# Fitting a minibinder to the helical face of an integrase

How can a small protein cover an oily patch that is bordered by charge? The target, a site-specific integrase from Hyphomicrobiales (possibly a single domain of it), offers a mostly helical site where leucines, an isoleucine and phenylalanines lie among arginines, lysines and glutamates. A binder has to bury the nonpolar groups while leaving the charged ones with water or a suitable partner.

Target sequence: MAALGRLDGAYSENTLRSYRADFRIFEAWCRSNDLAALPAAPATIAAFLDSASPTAAPSTLRRRLVSIAKIHRLFKLPTPTEDEDVRIALRRAERCRHRRPAQALGLTAERRDRLLAACPDDLAGFRDRALIAIGYDTLCRRSELVALRIEELKRLPDGAMLAIVRRAKNDPFGNGREGYISKRSAALLDAWLEAAAIYEGWIFRRILWDGAGPSALHPHSVGRILK

Starting binder, 92 residues: DDDDEEEIAELGKKLAISMFQGRKQTKEERKESKKLARKFMKAVEKERKRNPDMSEEFMEFVYIVFLFFVDPPDPEERVEIIRAAERIVRRR

Computed backbone of the complex, before any changes:
């Protein structure tokens, strides 16, 4: 192996060894699950990421994806890592790692559950349950949460969702980030949207005497809700 | 030249897919994989003698296939694979 140093001009031997090492981790997992590692289905890679997310850092998972993609390209096989399912799984893994230290609203899982249980069974309660759940899942700031629009949601086959979260600060081009919404939180969101008859535009709205109004909820109202 | 590289690519692909199919190879599959590995190495050695200007992308492919076969269960086979790879490198 080391004797193949001729390739050092194009690739370092260490680089190719790293690709092999990362691929063998993936292959071992595939074999233990009776799944093919080459060519790999996008769903196989998504499941691999989900299985590794409790123990591996996001940077490690990204490196493994690069290695899986490189091996597929070398064999002239379709590159599965660019599939939407794989991108979604990576977002899940990243959210899992950032959840505890990066909650912008100060929500723990225990506080989220307490607040959800305290919501009444009226229209405001449906809104507030959705707002609490989405805020927890997406790590949104108050201003980001109230800016969410229905048109910026993508529904996933498993019942979860992705939201485009627009951030004016630190995003001068307005590209935003994707926020993951779990299946549970998506159900709470759907219950709110159905109860309020909202089909387009702002997701979280002021409640008027005759239902949900056209105006977005103010960020200060988020603070009152979370108290 | 392109036909020979394509045949080498197909041999390497067959080896990798058989190895990574998601279940442990049977005894017969391991034996066939050893045959294909020898055939692959001989074809690469022959092609390097005929065409010293093989592309870097093709050489990457060849090297990756060699890396996957560095750990065969037979130590003597491992030594033969490494020696074949060294002959390819040393030709340059």
């Amino acid at each position: 192996m080391a004797a193949l140093g001729r390739l050092d001009g194009a690739y370092s031997e260490n680089t190719l060894r790293s690709y092999r090492a990362d691929f063998r981790i993936f292959e071992a997992w595939c074999r233990s699950n009776d799944l093919a590692a080459l060519p790999a289905a996008p769903a196989t890679i998504a499941a691999f990421l989900d299985s590794a997310s409790p123990t591996a850092a996001p940077s490690t998972l990204r490196r493994r994806l690069v290695s899986i993609a490189k091996i597929h390209r070398l064999f002239k096989l379709p590159t599965p890592t660019e599939d939407e399912d794989v991108r979604i799984a990576l977002r899940r893994a990243e959210r899992c790692r950032h959840r505890r230290p990066a909650q912008a609203l100060g929500l723990t899982a225990e506080r989220r559950d307490r607040l959800l249980a305290a919501c009444p069974d009226d229209l405001a309660g449906f809104r507030d349950r959705a707002l609490i759940a989405i805020g927890y899942d997406t790590l949104c700031r108050r201003s980001e949460l109230v800016a969410l629009r229905i048109e910026e949601l993508k529904r996933l086959p498993d019942g979860a969702m992705l939201a485009i979260v627009r951030r004016a600060k630190n995003d001068p081009f307005g590209n935003g980030r994707e926020g993951y919404i779990s299946k549970r939180s998506a159900a709470l969101l759907d219950a709110w949207l159905e109860a309020a008859a909202i089909y387009e535009g702002w997701i979280f709205r002021r409640i008027l005497w005759d239902g949900a109004g056209p105006s977005a909820l103010h960020p200060h109202s988020v603070g009152r809700i979370l108290k | 030249d392109d036909d020979d590289e394509e045949e080498i690519a197909e041999l390497g692909k067959k080896l990798a897919i058989s190895m990574f199919q998601g279940r442990k190879q049977t005894k017969e599959e391991r034996k066939e994989s050893k045959k294909l590995a020898r055939k692959f190495m001989k074809a690469v050695e022959k092609e390097r003698k005929r065409n010293p200007d093989m592309s870097e992308e093709f050489m990457e492919f060849v090297y990756i296939v060699f890396l996957f076969f560095v750990d065969p269960p037979d130590p003597e086979e491992r030594v033969e694979i490494i020696r074949a790879a060294e002959r390819i490198v040393r030709r340059r």

All structures and outcomes here are computed, with each effect judged from a predicted interface and none measured. Each step makes two substitutions in the template, the best design so far, and is compared with it. Because the substitutions come in pairs, their separate contributions can only be inferred.

## Step 1: R83A and R92M

Computed binding goes up. Binder position 83 has no lasting contact as either arginine or alanine. At the binder's C-terminus, Met92 reaches the target's Leu7, which Arg92 did not engage, and a flexible nonpolar chain plausibly suits that leucine. Binder Lys13 and Ile17 also pick up target Leu77 and Pro39, although binder Ile64 leaves target Leu16. Both substitutions enter the template.

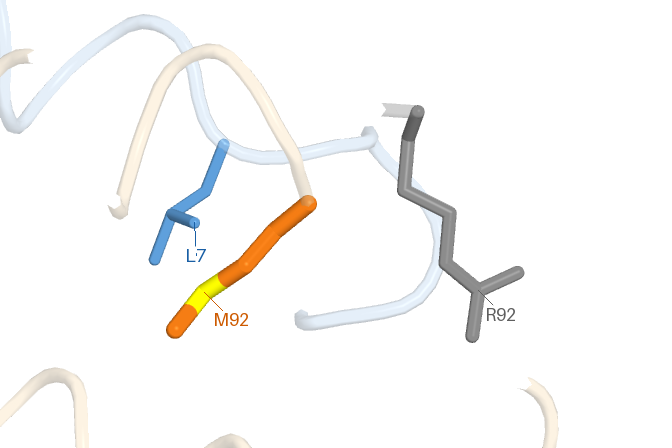
R92M near target Leu7, with the old binder laid onto the new pose; the old side chain is gray, the new one orange and target residues blue. In every panel, a dashed line is a polar contact in that particular model; the text counts only contacts that most of the models share.

## Step 2: A16Y and V70M

The modelled interface deteriorates sharply, and the binder can no longer be placed reliably. In the template, binder Ala16 in helix 1 lies against target Phe75, and binder Val70 in helix 3 against target Met1. Both replacements are larger, so crowding is a reasonable guess, especially where a ring replaces a methyl group. The template stays.

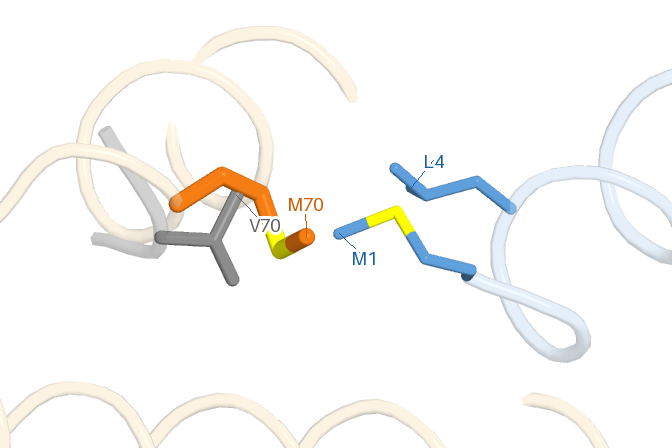
V70M with target Met1 and Leu4.

## Step 3: E56Q and P73M

The prediction is essentially unchanged. In helix 3, binder Glu56 rests on target Tyr11, whereas the neutral Gln56 only grazes Ser12. Binder loop residue Pro73 touches target Glu27 and makes a backbone hydrogen bond to Arg31, and methionine keeps neither. The contacts do not explain why these losses cost so little. Neither substitution is kept.

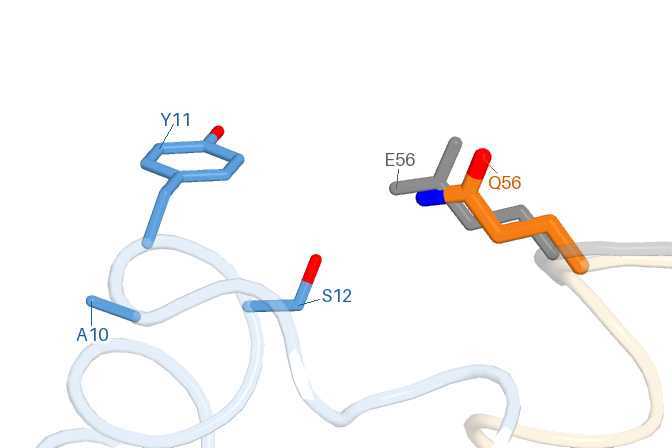
E56Q with target Ala10, Tyr11 and Ser12.

## Step 4: Y63N and L67E

This pair in helix 3 is predicted to weaken binding. Binder Tyr63 spans target Leu4, Leu7 and Leu16, while the small, polar asparagine reaches just Tyr11 and Leu16. Binder Glu67 forms a salt bridge with target Arg20 but gives up the leucine's contact with Met1. The new charge pair apparently cannot repay the lost nonpolar coverage, and the variant is dropped.

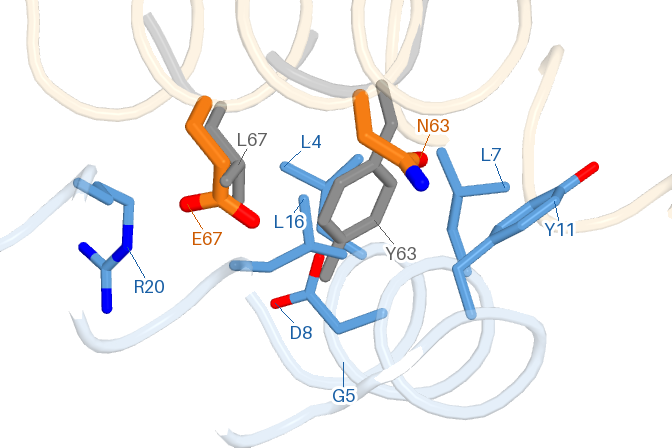
Y63N and L67E with target Leu4, Leu7, Tyr11, Leu16 and Arg20.

## Step 5: E57D and L67K

Computed binding falls steeply, leaving no trustworthy pose to inspect. Binder Glu57 only skims target Leu74 and Lys76 in the template, and aspartate shortens it without changing its charge. Lysine at binder position 67 would bring a positive charge up to target Arg20, making repulsion the likelier cause. The template is retained.

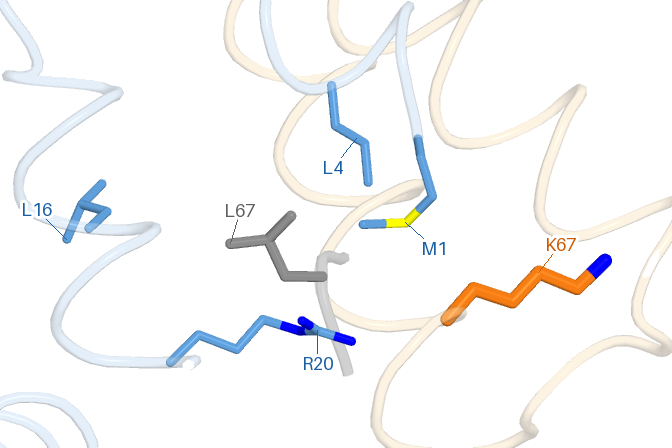
L67K laid onto the earlier design's pose, with target Met1, Leu4, Leu16 and Arg20.

## Step 6: L67R and E86L

The variant comes out far behind in the prediction, again without a dependable placement. Binder Glu86 in helix 4 has no persistent contact to lose. Arginine, like lysine, replaces the binder leucine lying against target Met1 and Arg20 with a cation, which strengthens the suspicion of a charge conflict. Both substitutions are discarded.

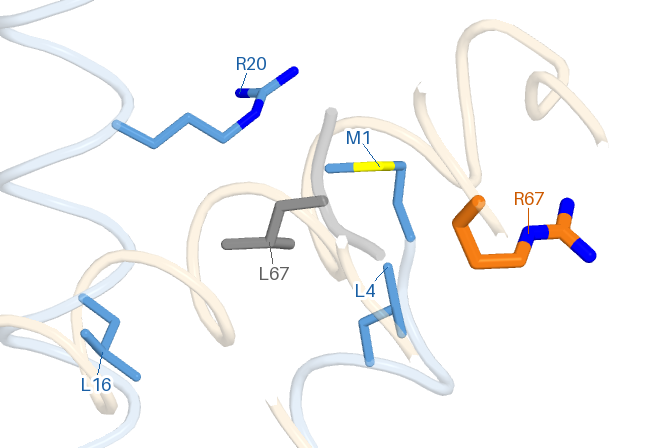
L67R laid onto the earlier design's pose, with target Met1, Leu4, Leu16 and Arg20.

## Step 7: A9F and E56Q

The modelled interface improves. Binder Ala9 in helix 1 makes no regular contact, but phenylalanine extends to target Phe75 and Lys76, where a ring can meet both another ring and the lysine's hydrocarbon stem. Binder Gln56 trades the glutamate's contact with target Tyr11 for a hydrogen bond to Ser12, and binder Tyr63 gains one to Arg17.

E56Q brought no net gain in step 3, which hints that Phe9 matters, although P73M could have masked a benefit there. This variant becomes the template.

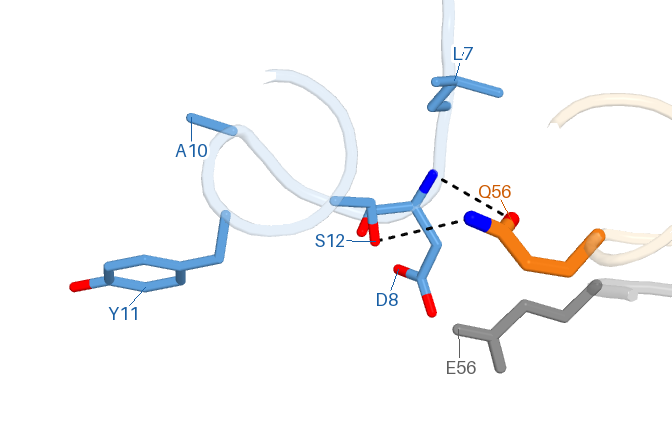
E56Q with target Leu7, Asp8, Ala10, Tyr11 and Ser12.

## Step 8: L67I and F68M

These substitutions are predicted to impair binding severely. Binder Leu67 now lies along target Arg17 and Arg20, and isoleucine keeps only Arg20. Binder Phe68 sits among target Arg20, Phe23, Ile71 and Phe75; methionine loses Arg20 and Phe75, despite adding a backbone hydrogen bond to Arg24. Both replacements are hydrophobic, so shape seems to count as well. The template stands.

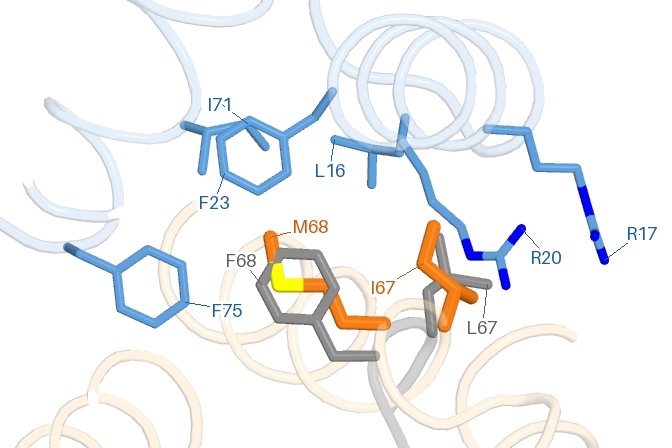
F68M and L67I with target Leu16, Arg17, Arg20, Phe23, Ile71 and Phe75.

## Step 9: F20M and R48I

Computed binding drops a long way. Binder position 48, in helix 2, stays clear of the target. Binder Phe20 in helix 1 nestles among target Phe23, Glu27, Ala37 and Leu38, with a backbone hydrogen bond to Ala37. Methionine preserves all but the Phe23 contact, suggesting that the meeting of rings is valuable. The binder also moves, losing its hydrogen bond to target Arg17 and its salt bridge with Arg20. The pair is rejected.

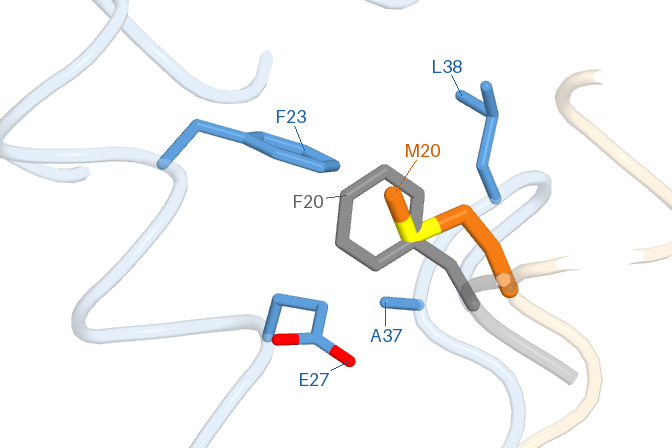
F20M with target Phe23, Glu27, Ala37 and Leu38.

## Step 10: F20Y and I64S

The modelled interface deteriorates greatly. Binder Tyr20 keeps the backbone hydrogen bond but no longer fits against target Phe23 or Ala37, so a ring alone may not suffice. Binder Ile64 in helix 3 fills the space among target Ile71, Leu74 and Phe75, whereas serine merely brushes the last two and probably leaves a gap. The binder repositions, and neither change is adopted.

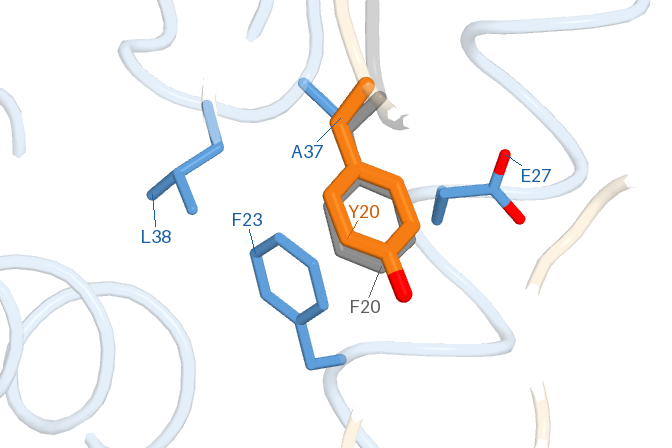
F20Y with target Phe23, Glu27, Ala37 and Leu38.

## Step 11: F61M and D71E

The pair comes out behind in the prediction. Binder Met61 still touches target Phe75, as the phenylalanine did. Binder loop residue Asp71 holds target Arg20 and Arg24 through salt bridges and backbone hydrogen bonds. The longer glutamate keeps the salt bridges but loses those hydrogen bonds as the binder resettles, so reach may matter alongside charge. The template is unchanged.

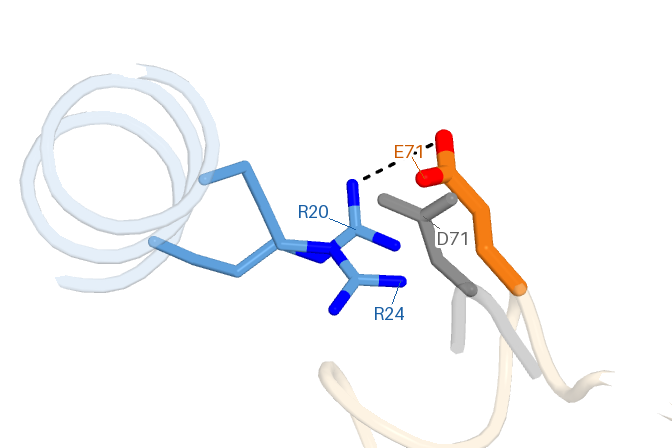
D71E with target Arg20 and Arg24.

## Step 12: Y63M and A85M

Computed binding goes down. Binder Tyr63 covers target Leu7 and Leu16 and hydrogen-bonds to Arg17, while methionine contacts only Leu4. In helix 4, binder Met85 adds just a glancing touch on target Met1. Read with step 4, this suggests that the broad ring is hard to replace. The variant is set aside.

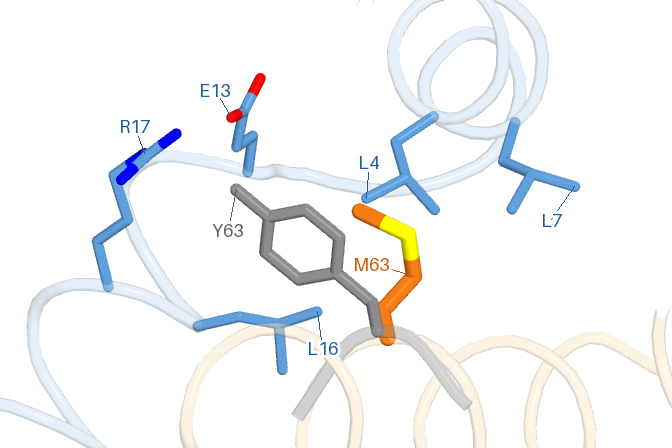
Y63M with target Leu4, Leu7, Glu13, Leu16 and Arg17.

## Step 13: K24Q and E60L

Binding is predicted to weaken drastically. Binder Gln24, in a loop, scarcely reaches target Arg31, where the lysine had no stable contact. Binder Glu60 in helix 3 leans on target Leu16 and forms a salt bridge with Lys70. Leucine adds contacts with target Tyr11 and Leu74, but the salt bridge goes and the binder is displaced. Extra nonpolar contact seems a poor exchange here, and the template stays.

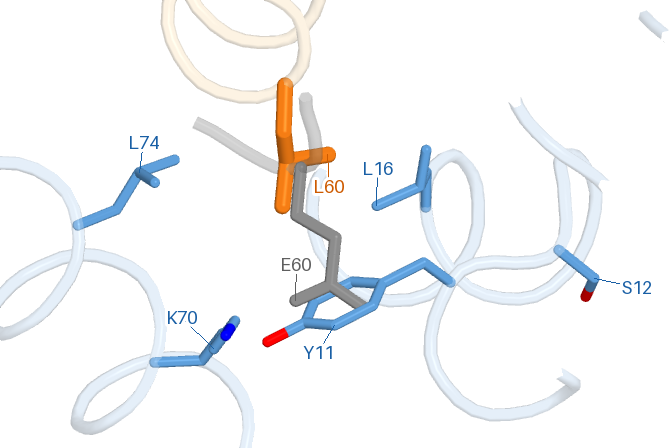
E60L with target Tyr11, Ser12, Leu16, Lys70 and Leu74.

## Step 14: R48K and E60S

The modelled interface deteriorates. Binder position 48 keeps its charge and remains away from the target. Binder Ser60 still touches target Leu16 but cannot form the salt bridge with Lys70. That loss is shared with step 13, which points to the charge pair as useful. Neither substitution carries forward.

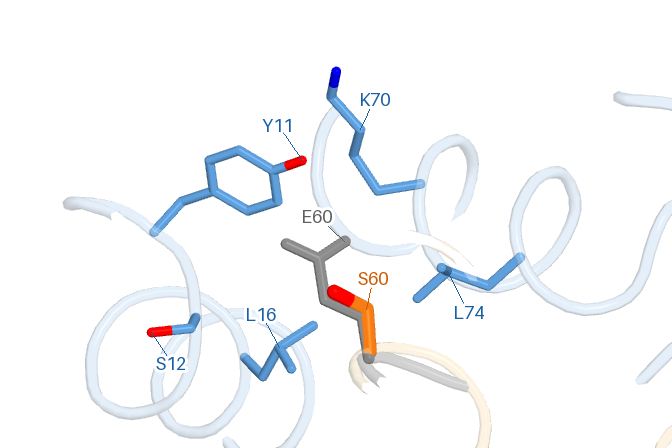
E60S with target Tyr11, Ser12, Leu16, Lys70 and Leu74.

## Step 15: F66I and V89L

The prediction puts this variant behind. Isoleucine at binder position 66 loses the phenylalanine's contact with target Leu4, while binder Leu89 in helix 4 newly reaches Leu4 and Leu7. That local trade hardly explains the decline, but farther away binder Asp71 loses its salt bridge with target Arg20 and binder Phe20 slips off Ala37. The template is kept.

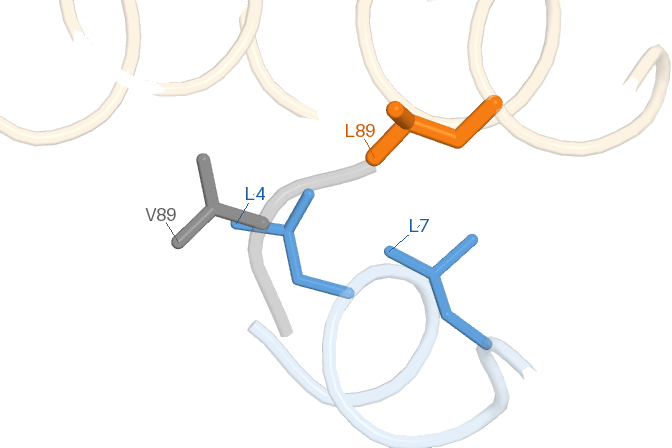
V89L near target Leu4 and Leu7, with the old binder laid onto the new pose.

## Step 16: G22W and P73Q

Computed binding plunges. Binder loop residue Gly22 lightly touches target Arg31 and Asp34 to Ala36, and binder Pro73 meets Glu27 and Arg31. Neither replacement holds on to the target. The binder moves, and its Phe20 loses the backbone hydrogen bond to target Ala37. Since step 3 tolerated losing the proline, suspicion falls more on tryptophan, which may not fit a turn made by glycine. The pair is not kept.

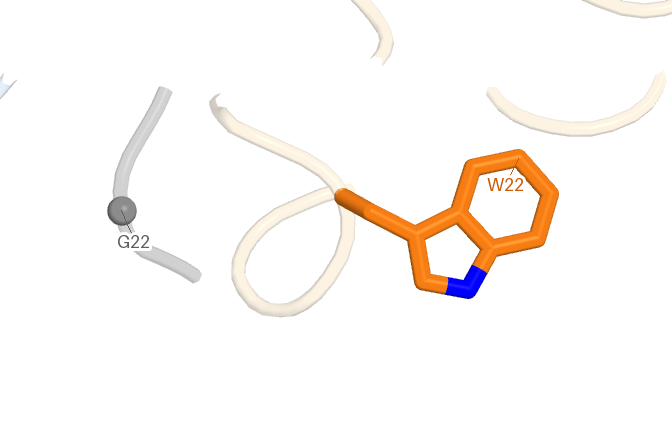
G22W, with the old binder laid onto the new pose and no target residue close enough to draw.

## The resulting design

The best design is the template from step 7, carrying A9F, E56Q, R83A and R92M. It comes out far ahead of the start in the prediction, with a confidently modelled interface.

Final binder: DDDDEEEIFELGKKLAISMFQGRKQTKEERKESKKLARKFMKAVEKERKRNPDMSQEFMEFVYIVFLFFVDPPDPEERVEIIAAAERIVRRM

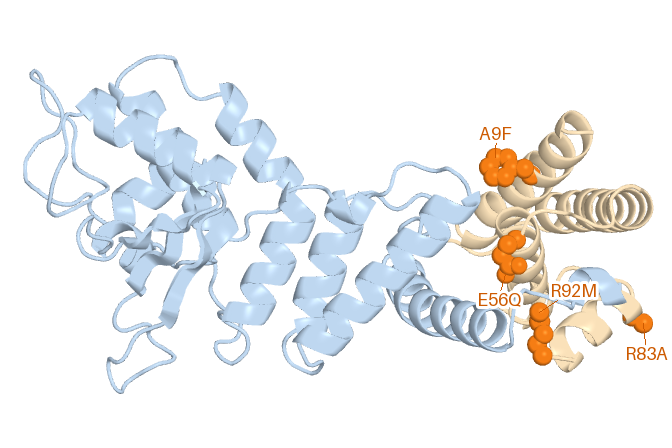
The whole final complex, with the target pale blue, the binder pale orange and side chains that differ from the start as orange spheres.

## What this target wants from a binder

The predictions favor a closely fitted nonpolar center built from helices 1 and 3. Binder Phe9, Ala16, Phe61, Ile64, Val65 and Phe68 surround target Phe75, with Ile64 and Phe68 also covering Ile71. Binder position 20 appears to need phenylalanine against target Phe23, position 63 tyrosine between the target's leucines and Arg17, and position 67 leucine along Arg17 and Arg20. Binder Phe66 covers target Leu4.

Around that center, the models favor well-placed polar partners: binder Glu60 for target Lys70, the short Asp71 for Arg20 and Arg24, and possibly Gln56 for Ser12. They argue against positive charge at binder position 67, bulk at 16 or 22, a small polar residue at 64, and methionine in place of the interface rings. Both predicted gains include a new nonpolar contact at the rim, from a position that previously had none, with the center's residues left intact.